# Fitting a nanobody to the charged face of VapC1

This site on the bacterial ribonuclease VapC1 poses a chemical problem: its leucines and phenylalanines lie among charged side chains. A binder must cover oily surface without stranding charges away from water.

Target: MLDTNIFSYLLKGSHGIDEKLRDSLKAGNNIVINPITYYEIKRGLIAIGATKKLEVFNEFCELFEIGKLTTEILDKSAEIYAGLRNKGKTIEDADVFIMAFSICNDYLLVTNNIKHFSDIEELDVENWV

Starting nanobody: DVQLVESGGGVVQPGGSLRLSCVASGYDFRRLPMGWYRQAPGKEREKVAHITIFGGTKYADSAKGRFTISRDESKNTVYLQMNSLRPEDTAAYYCRALELGSDDEYWGQGTLVTVSS

The two are predicted to dock like this:
Amino acid sequence: MLDTNIFSYLLKGSHGIDEKLRDSLKAGNNIVINPITYYEIKRGLIAIGATKKLEVFNEFCELFEIGKLTTEILDKSAEIYAGLRNKGKTIEDADVFIMAFSICNDYLLVTNNIKHFSDIEELDVENWV
Amino acid sequence: DVQLVESGGGVVQPGGSLRLSCVASGYDFRRLPMGWYRQAPGKEREKVAHITIFGGTKYADSAKGRFTISRDESKNTVYLQMNSLRPEDTAAYYCRALELGSDDEYWGQGTLVTVSS
Repeated sequence: MLDTNIFSYLLKGSHGIDEKLRDSLKAGNNIVINPITYYEIKRGLIAIGATKKLEVFNEFCELFEIGKLTTEILDKSAEIYAGLRNKGKTIEDADVFIMAFSICNDYLLVTNNIKHFSDIEELDVENWV
Repeated sequence: DVQLVESGGGVVQPGGSLRLSCVASGYDFRRLPMGWYRQAPGKEREKVAHITIFGGTKYADSAKGRFTISRDESKNTVYLQMNSLRPEDTAAYYCRALELGSDDEYWGQGTLVTVSS
């Protein structure tokens, strides 16, 4: 599963993300877009009027699976948030949802900020940058 | 700049087959999302098919089951295999590329396909 930054690099043609995704698909992996990343990318492209990039993004979404926001994921998100808050840590809702998606579905989370997510033992995290 | 050159158009009878080719240059082909469009006389240009940089494909309903889009990275070429051609498929066919990393699009000059007896 890709976070918003990694997907943004794909759309920019930067950091070799296209090659790493190509290799992952050759290895037989499926690529999943979490619904929060889908929303964050799409809202940004609409806001700046990037109609051709939006078209490319939509084509990737037709190929990749968009994850579902289920009650199970929301419950897990609430547990993660509460646990971090009780330890005096504050984290954005978007990141809490991303973590819950990865844990509930046993996905590998691909991010350029491993430290941001490394406090959650249940997460499998990898940096492709 | 991306440059696109189509070829393979011609005149065929109904039920015939054609294979269109689009050779791309001026950019890394592995980062060019590509597609085929067509424009019949008196009609608006419409998408026929597209292919992602990862090989995922999608077809317009009018093309599904008869047309196949493919890419060959060794030749920087996208193909459209057109089978079971009908008179309604008569059009100028255009190759289109999007550029990964920009908000730009590129078009070829077009190749004419005529399906008639």

All structures and binding outcomes here come from computation, with nothing measured. Numbering runs sequentially along each chain, without an antibody scheme. Each step substitutes binder residues in the baseline, the best design so far.

## CDR1 and the acidic patches

Q: Where does a variant with R31K, H50Y and S102E stand against the baseline?

A: Far behind in predicted binding. In the baseline, CDR1's R31 hydrogen-bonds to the target's G13 backbone and forms a salt bridge with D18. CDR2's H50 touches the target's E59 and hydrogen-bonds to E62, while CDR3's S102 grazes K53. The variant has no reliable pose, so its contacts are unknown.

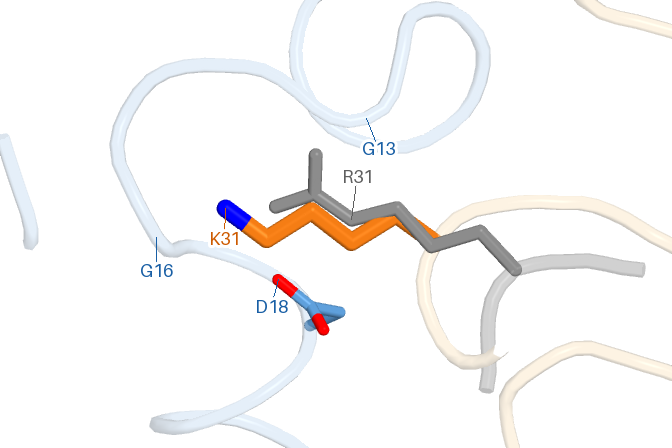
R31K near the target's G13 and D18, with the old side chain gray, the new one orange and target residues blue. Here and below, any dashes link polar atoms that lie close in one sampled model; only those that persist from model to model count as bonds in the text.

Q: Would R31K, H50Y and D104A be expected to raise or lower binding?

A: Lower it, most likely. CDR3's D104 only brushes the target's K52, so alanine removes a charge but little direct contact. The complex is again uncertain, leaving the cause open.

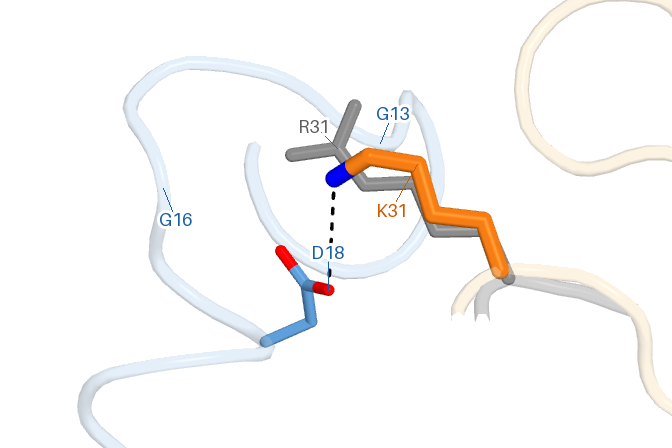
R31K beside the target's G13, G16 and D18.

Q: If the baseline acquires R31K, H50Y and E99L, which way does binding move?

A: Sharply downward, the prediction says. CDR3's E99 has no consistent target contact, and no dependable pose emerges. These steps share R31K and H50Y, but test neither alone.

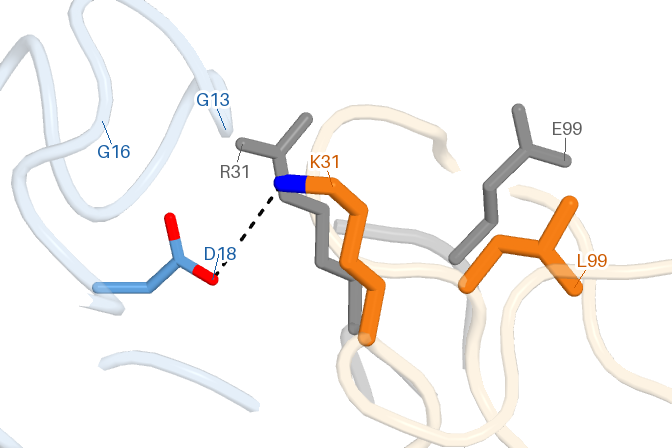
R31K and E99L, with the target's G13, G16 and D18.

Q: How do R31F, R96K and G101S affect affinity?

A: Predicted affinity falls steeply. Phenylalanine cannot reproduce R31's polar bonds. In CDR3, lysine shortens the reach of R96, which pairs with the target's E55, and serine restricts G101, whose backbone bonds to the target's L11. Without a trustworthy pose, each is only a suspect.

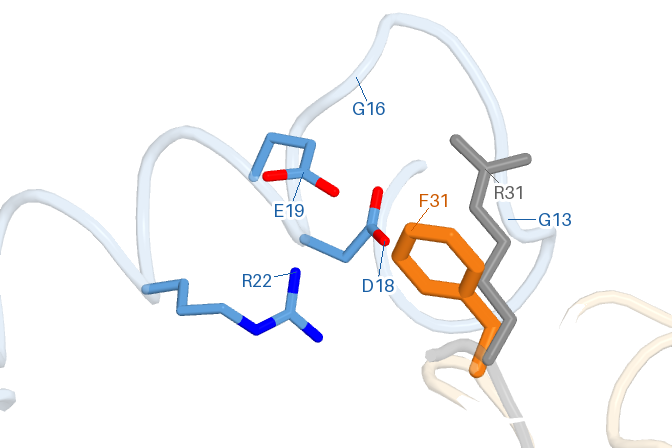
R31F laid onto the earlier pose, near the target's G13, D18 and R22.

## The hydrophobic pocket and the backbone at T51–K53

Q: True or false: with H50F, F54Y and D103G, the binder falls short of the baseline.

A: True, by a wide predicted margin, with no settled pose. CDR2's F54 sits in a target pocket lined by L10, L21, L25, F60, L63 and F64, where a hydroxyl may be unwelcome. CDR3's D103 hydrogen-bonds to the target backbone at T51, K52 and K53, and glycine removes its carboxylate. H50F also gives up the side chain that bonds to the target's E62.

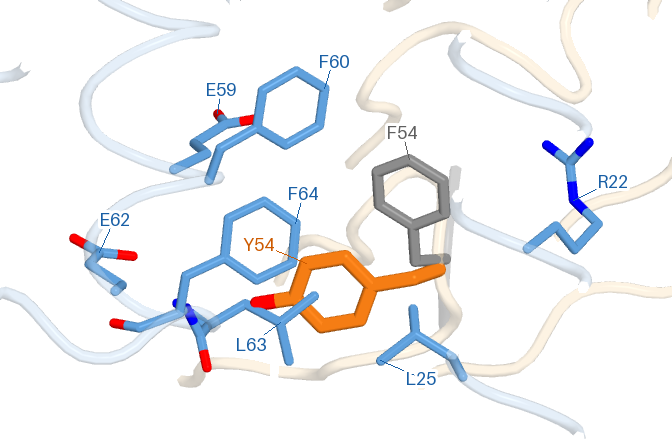
F54Y laid onto the earlier pose, among the target's L25, F60, L63 and F64.

Q: What would you anticipate from R31Y, F54L and D103E?

A: A large predicted decline, and the placement is unresolved. Tyrosine drops R31's charge, leucine offers the pocket less surface, and glutamate may overshoot the backbone that D103 reaches.

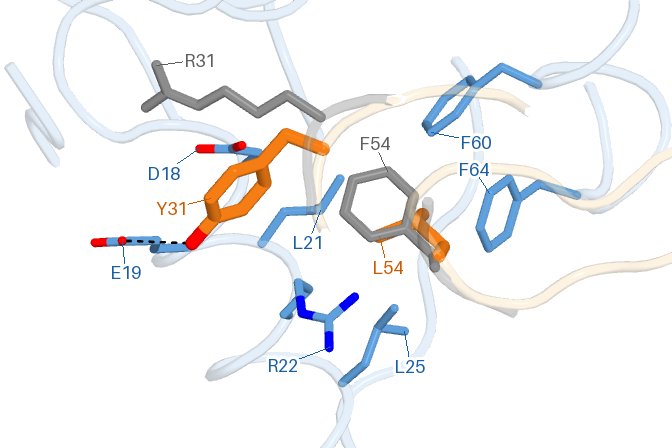
F54L and R31Y, with the target's D18, L21, L25 and F60.

Q: Where do R31K, F54W and G101S leave the binder?

A: Far behind, as modelled. Tryptophan may crowd the pocket that F54 fills, but the accompanying substitutions and uncertain pose prevent a firm diagnosis.

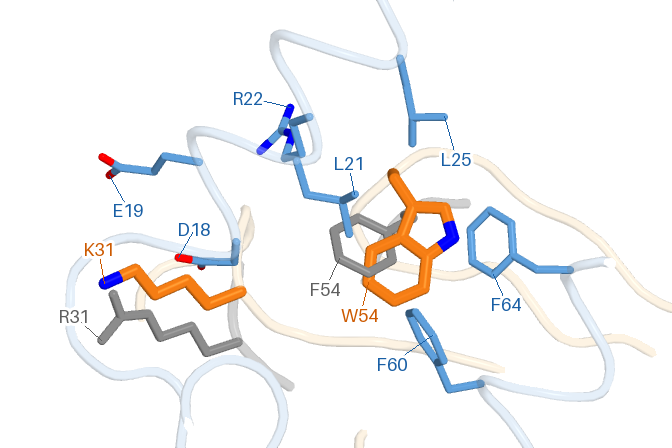
F54W and R31K, with the target's D18, L21, L25 and F60.

Q: Should L98F, D103L and E105N raise or lower binding?

A: Lower it greatly, by prediction. In CDR3, L98 rests against the target's K52, E55 and V56, while E105 forms a salt bridge with K52. The variant adds bulk and removes both acids beside that lysine, which may explain why it finds no clear pose.

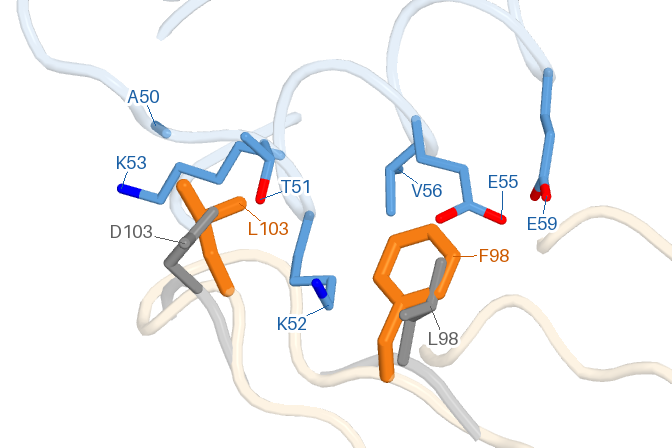
D103L and L98F laid onto the earlier pose, near the target's T51–K53, E55 and V56.

## Around the target's E59 and F60

Q: Suppose the baseline acquires P33N, H50Y and G101E: which way does binding move?

A: Upward, most likely. CDR1's N33 trades proline's contact with the target's V56 for a hydrogen bond to E59. Y50 keeps the bond to the target's E62, adds one to the E59 backbone and reaches L63. E101 gives up glycine's bond to the target's L11 but lies against K12 and G13.

Elsewhere, D103 gains packing against the target's K53, while R31 loses packing on D18 and F54 on L63. The added hydrogen bonds plausibly help, though no substitution earns the credit alone. All three carry into the new baseline.

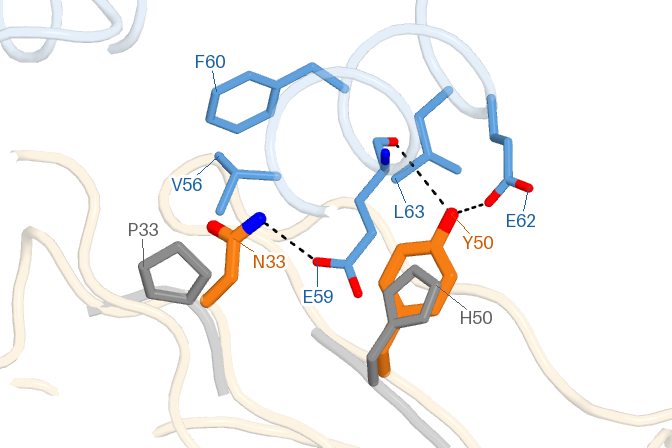
H50Y and P33N, facing the target's V56, E59, E62 and L63.

Q: What do R30P, N33D and T52V do to affinity?

A: Computed affinity drops heavily, and the pose becomes unreliable. Proline removes R30's salt bridge to the target's E19 and may disturb its backbone bond to R22. Aspartate at 33 could repel the target's E59, while valine removes the hydroxyl from T52, which touches E59 and F60.

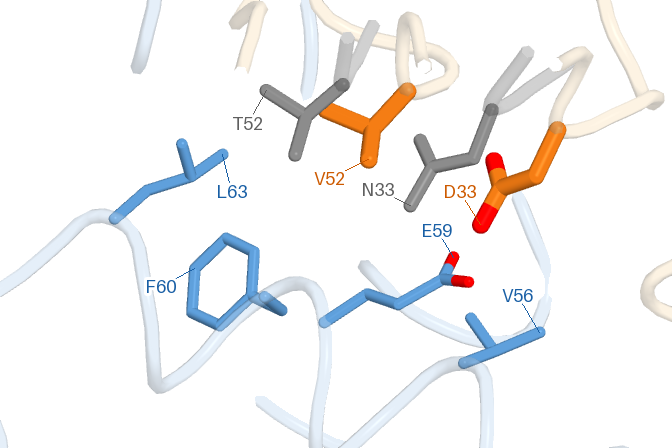
N33D and T52V near the target's V56, E59 and F60.

Q: True or false: R31Y, L98D and L100T weaken binding.

A: True, and severely, according to a prediction that yields no firm pose. Aspartate at 98 would face the target's acidic E55. Threonine offers less oily surface than L100 does to the target's L10, L11 and F60, and tyrosine forfeits the salt bridge to D18.

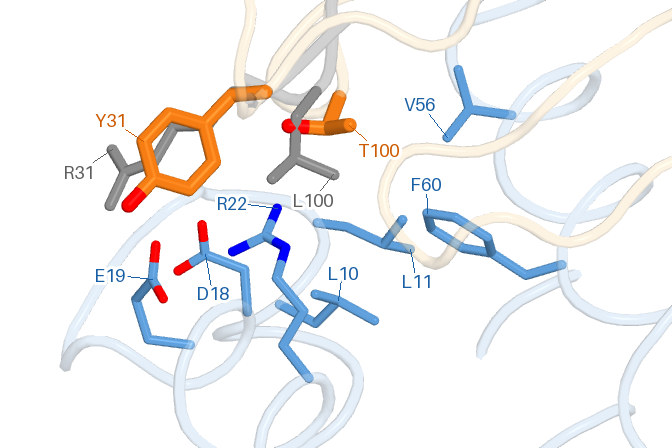
L100T and R31Y laid onto the earlier pose, near the target's L10, L11, D18 and F60.

## The polar edges of the site

Q: What outcome would you expect from T57V, K58Y and D103N?

A: A steep computed decline, with no convincing pose. CDR2's T57 scarcely meets the target's L63, but K58 forms a salt bridge with E62 that tyrosine cannot make. Asparagine keeps D103's size without its charge, possibly loosening its hold on the target backbone.

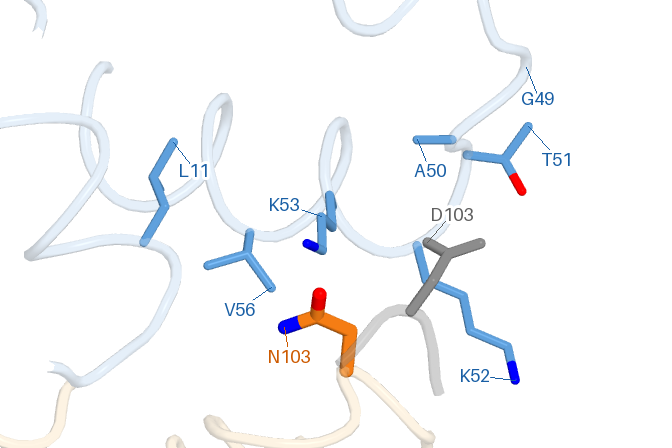
D103N beside the target's A50, T51, K52 and K53.

Q: How does a variant with N33G, F54W and D103E compare?

A: It is predicted to trail far behind, and cannot be placed reliably. Glycine removes the side chain that bonds to the target's E59. The bulkier ring and longer acid may also fit poorly, as both appear in earlier declines.

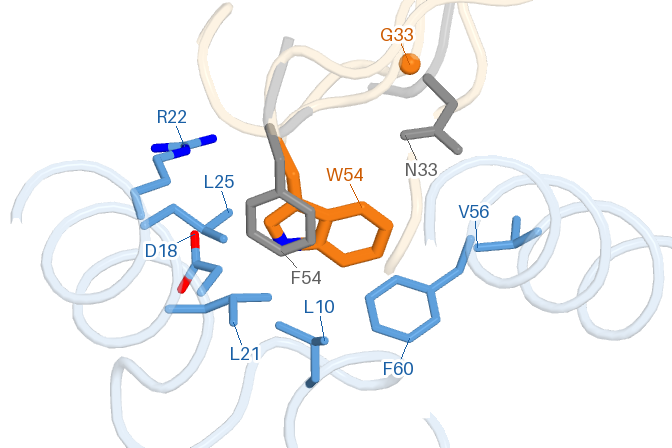
F54W and N33G, with the target's L21, L25, V56 and F60.

Q: Are R31K, M34L and D104A likely to raise or lower binding?

A: Raise it, the model suggests. K31 keeps the bond to the target's G13 but loses the D18 salt bridge. CDR1's L34 makes no lasting contact, A104 still only brushes the target's K52, and D103 loses its packing on K53. The contacts do not explain the gain.

All three join the baseline. R31K and D104A also appear in the second step's decline, so their company seems to matter.

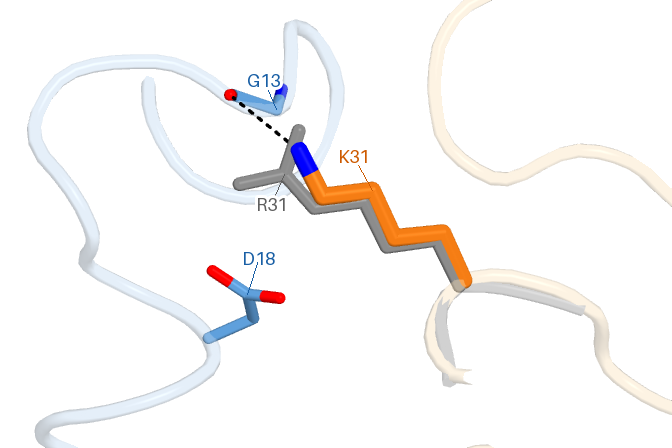
R31K near the target's G13 and D18.

## CDR2 and CDR3 along the target's helices

Q: With I53L, G56L and L98I, where does binding head?

A: Far downward, in the prediction. L53 keeps its backbone bond to the target's R22 but loses F60. L56 reaches the target's L63 and F64, and I98 retains E55 and V56. The binder's N33 and L100 gain contacts, but the hydrogen bonds from R30 to the target's R22 and from N33 to E59 disappear. The new packing apparently fails to compensate.

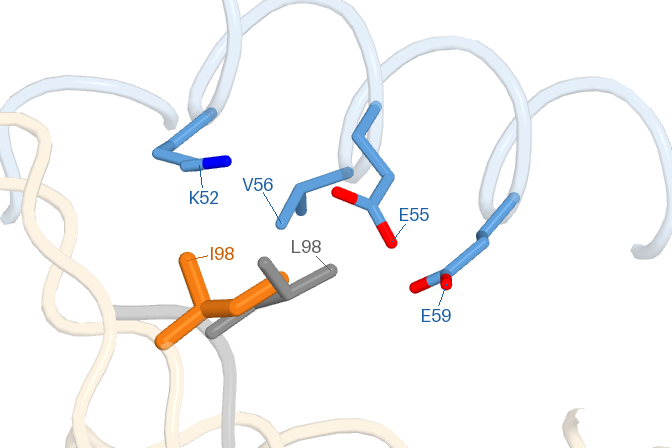
L98I near the target's K52, E55, V56 and E59.

Q: What is the effect of Y50H, S102I and E105D on affinity?

A: A large predicted decrease. H50 keeps the bond to the target's E62 but loses the E59 backbone bond and the L63 contact. I102 remains peripheral, and D105 preserves the salt bridge to the target's K52. Elsewhere, F54 regains the target's L63, but L100 shifts from L10 and L11 to G13, and E101 leaves K12. Losses in both loops probably contribute.

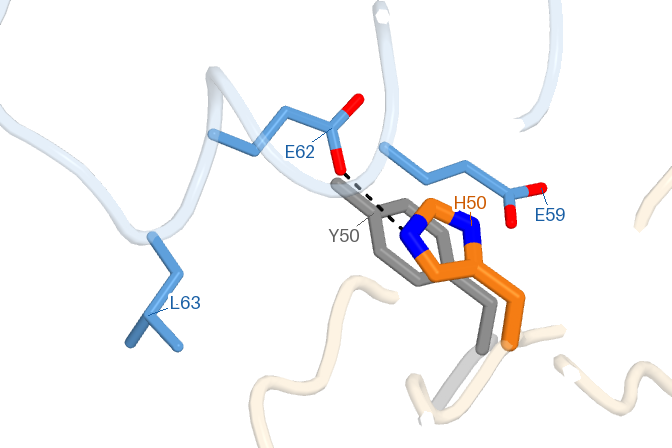
Y50H facing the target's E59, E62 and L63.

Q: True or false: T52H, F54G and S102Y leave the binder weaker than the baseline.

A: True, much weaker as computed, with no credible pose. Glycine would empty the pocket that F54 fills. Histidine may crowd the target's F60 and L63, which T52 now touches, and tyrosine adds bulk at the edge.

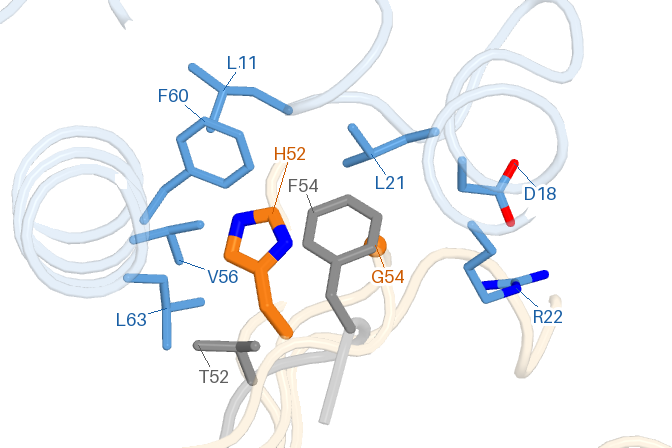
F54G and T52H, with the target's L21, R22, F60 and L63.

## The whole interface

The best design comes from step 14 and carries R31K, P33N, M34L, H50Y, G101E and D104A. It is predicted to bind far better than the start, with moderate confidence in the interface.

Final nanobody: DVQLVESGGGVVQPGGSLRLSCVASGYDFRKLNLGWYRQAPGKEREKVAYITIFGGTKYADSAKGRFTISRDESKNTVYLQMNSLRPEDTAAYYCRALELESDAEYWGQGTLVTVSS

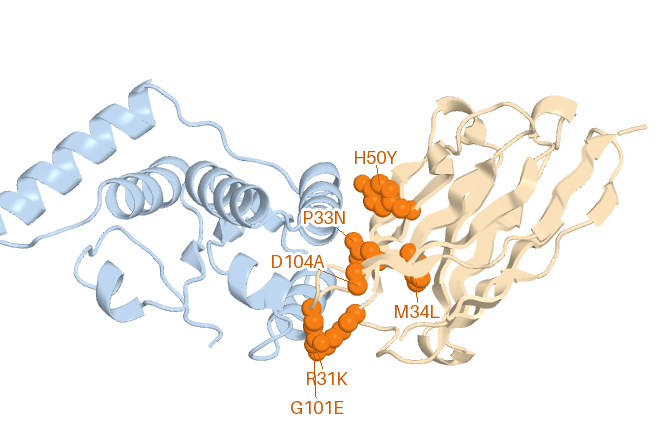
The final complex, with the target pale blue, the binder pale orange and the substituted side chains as orange spheres.

The predictions favor a hydrophobic center: binder F54 in the pocket, I53 against the target's F60, L98 on V56 and L100 on L10 and L11. Around it, they favor hydrogen-bonding side chains at N33 and Y50 facing the target's E59 and E62, and a short acid at 103 against the T51–K53 backbone. Complementary charges complete the rim, with binder R30, K47, K58 and R96 meeting target glutamates and E105 meeting K52.

They argue against resizing F54, replacing D103, putting aromatics at 31, or placing acids opposite the target's E55 and E59. Since substitutions always arrive in groups, these preferences remain inferences.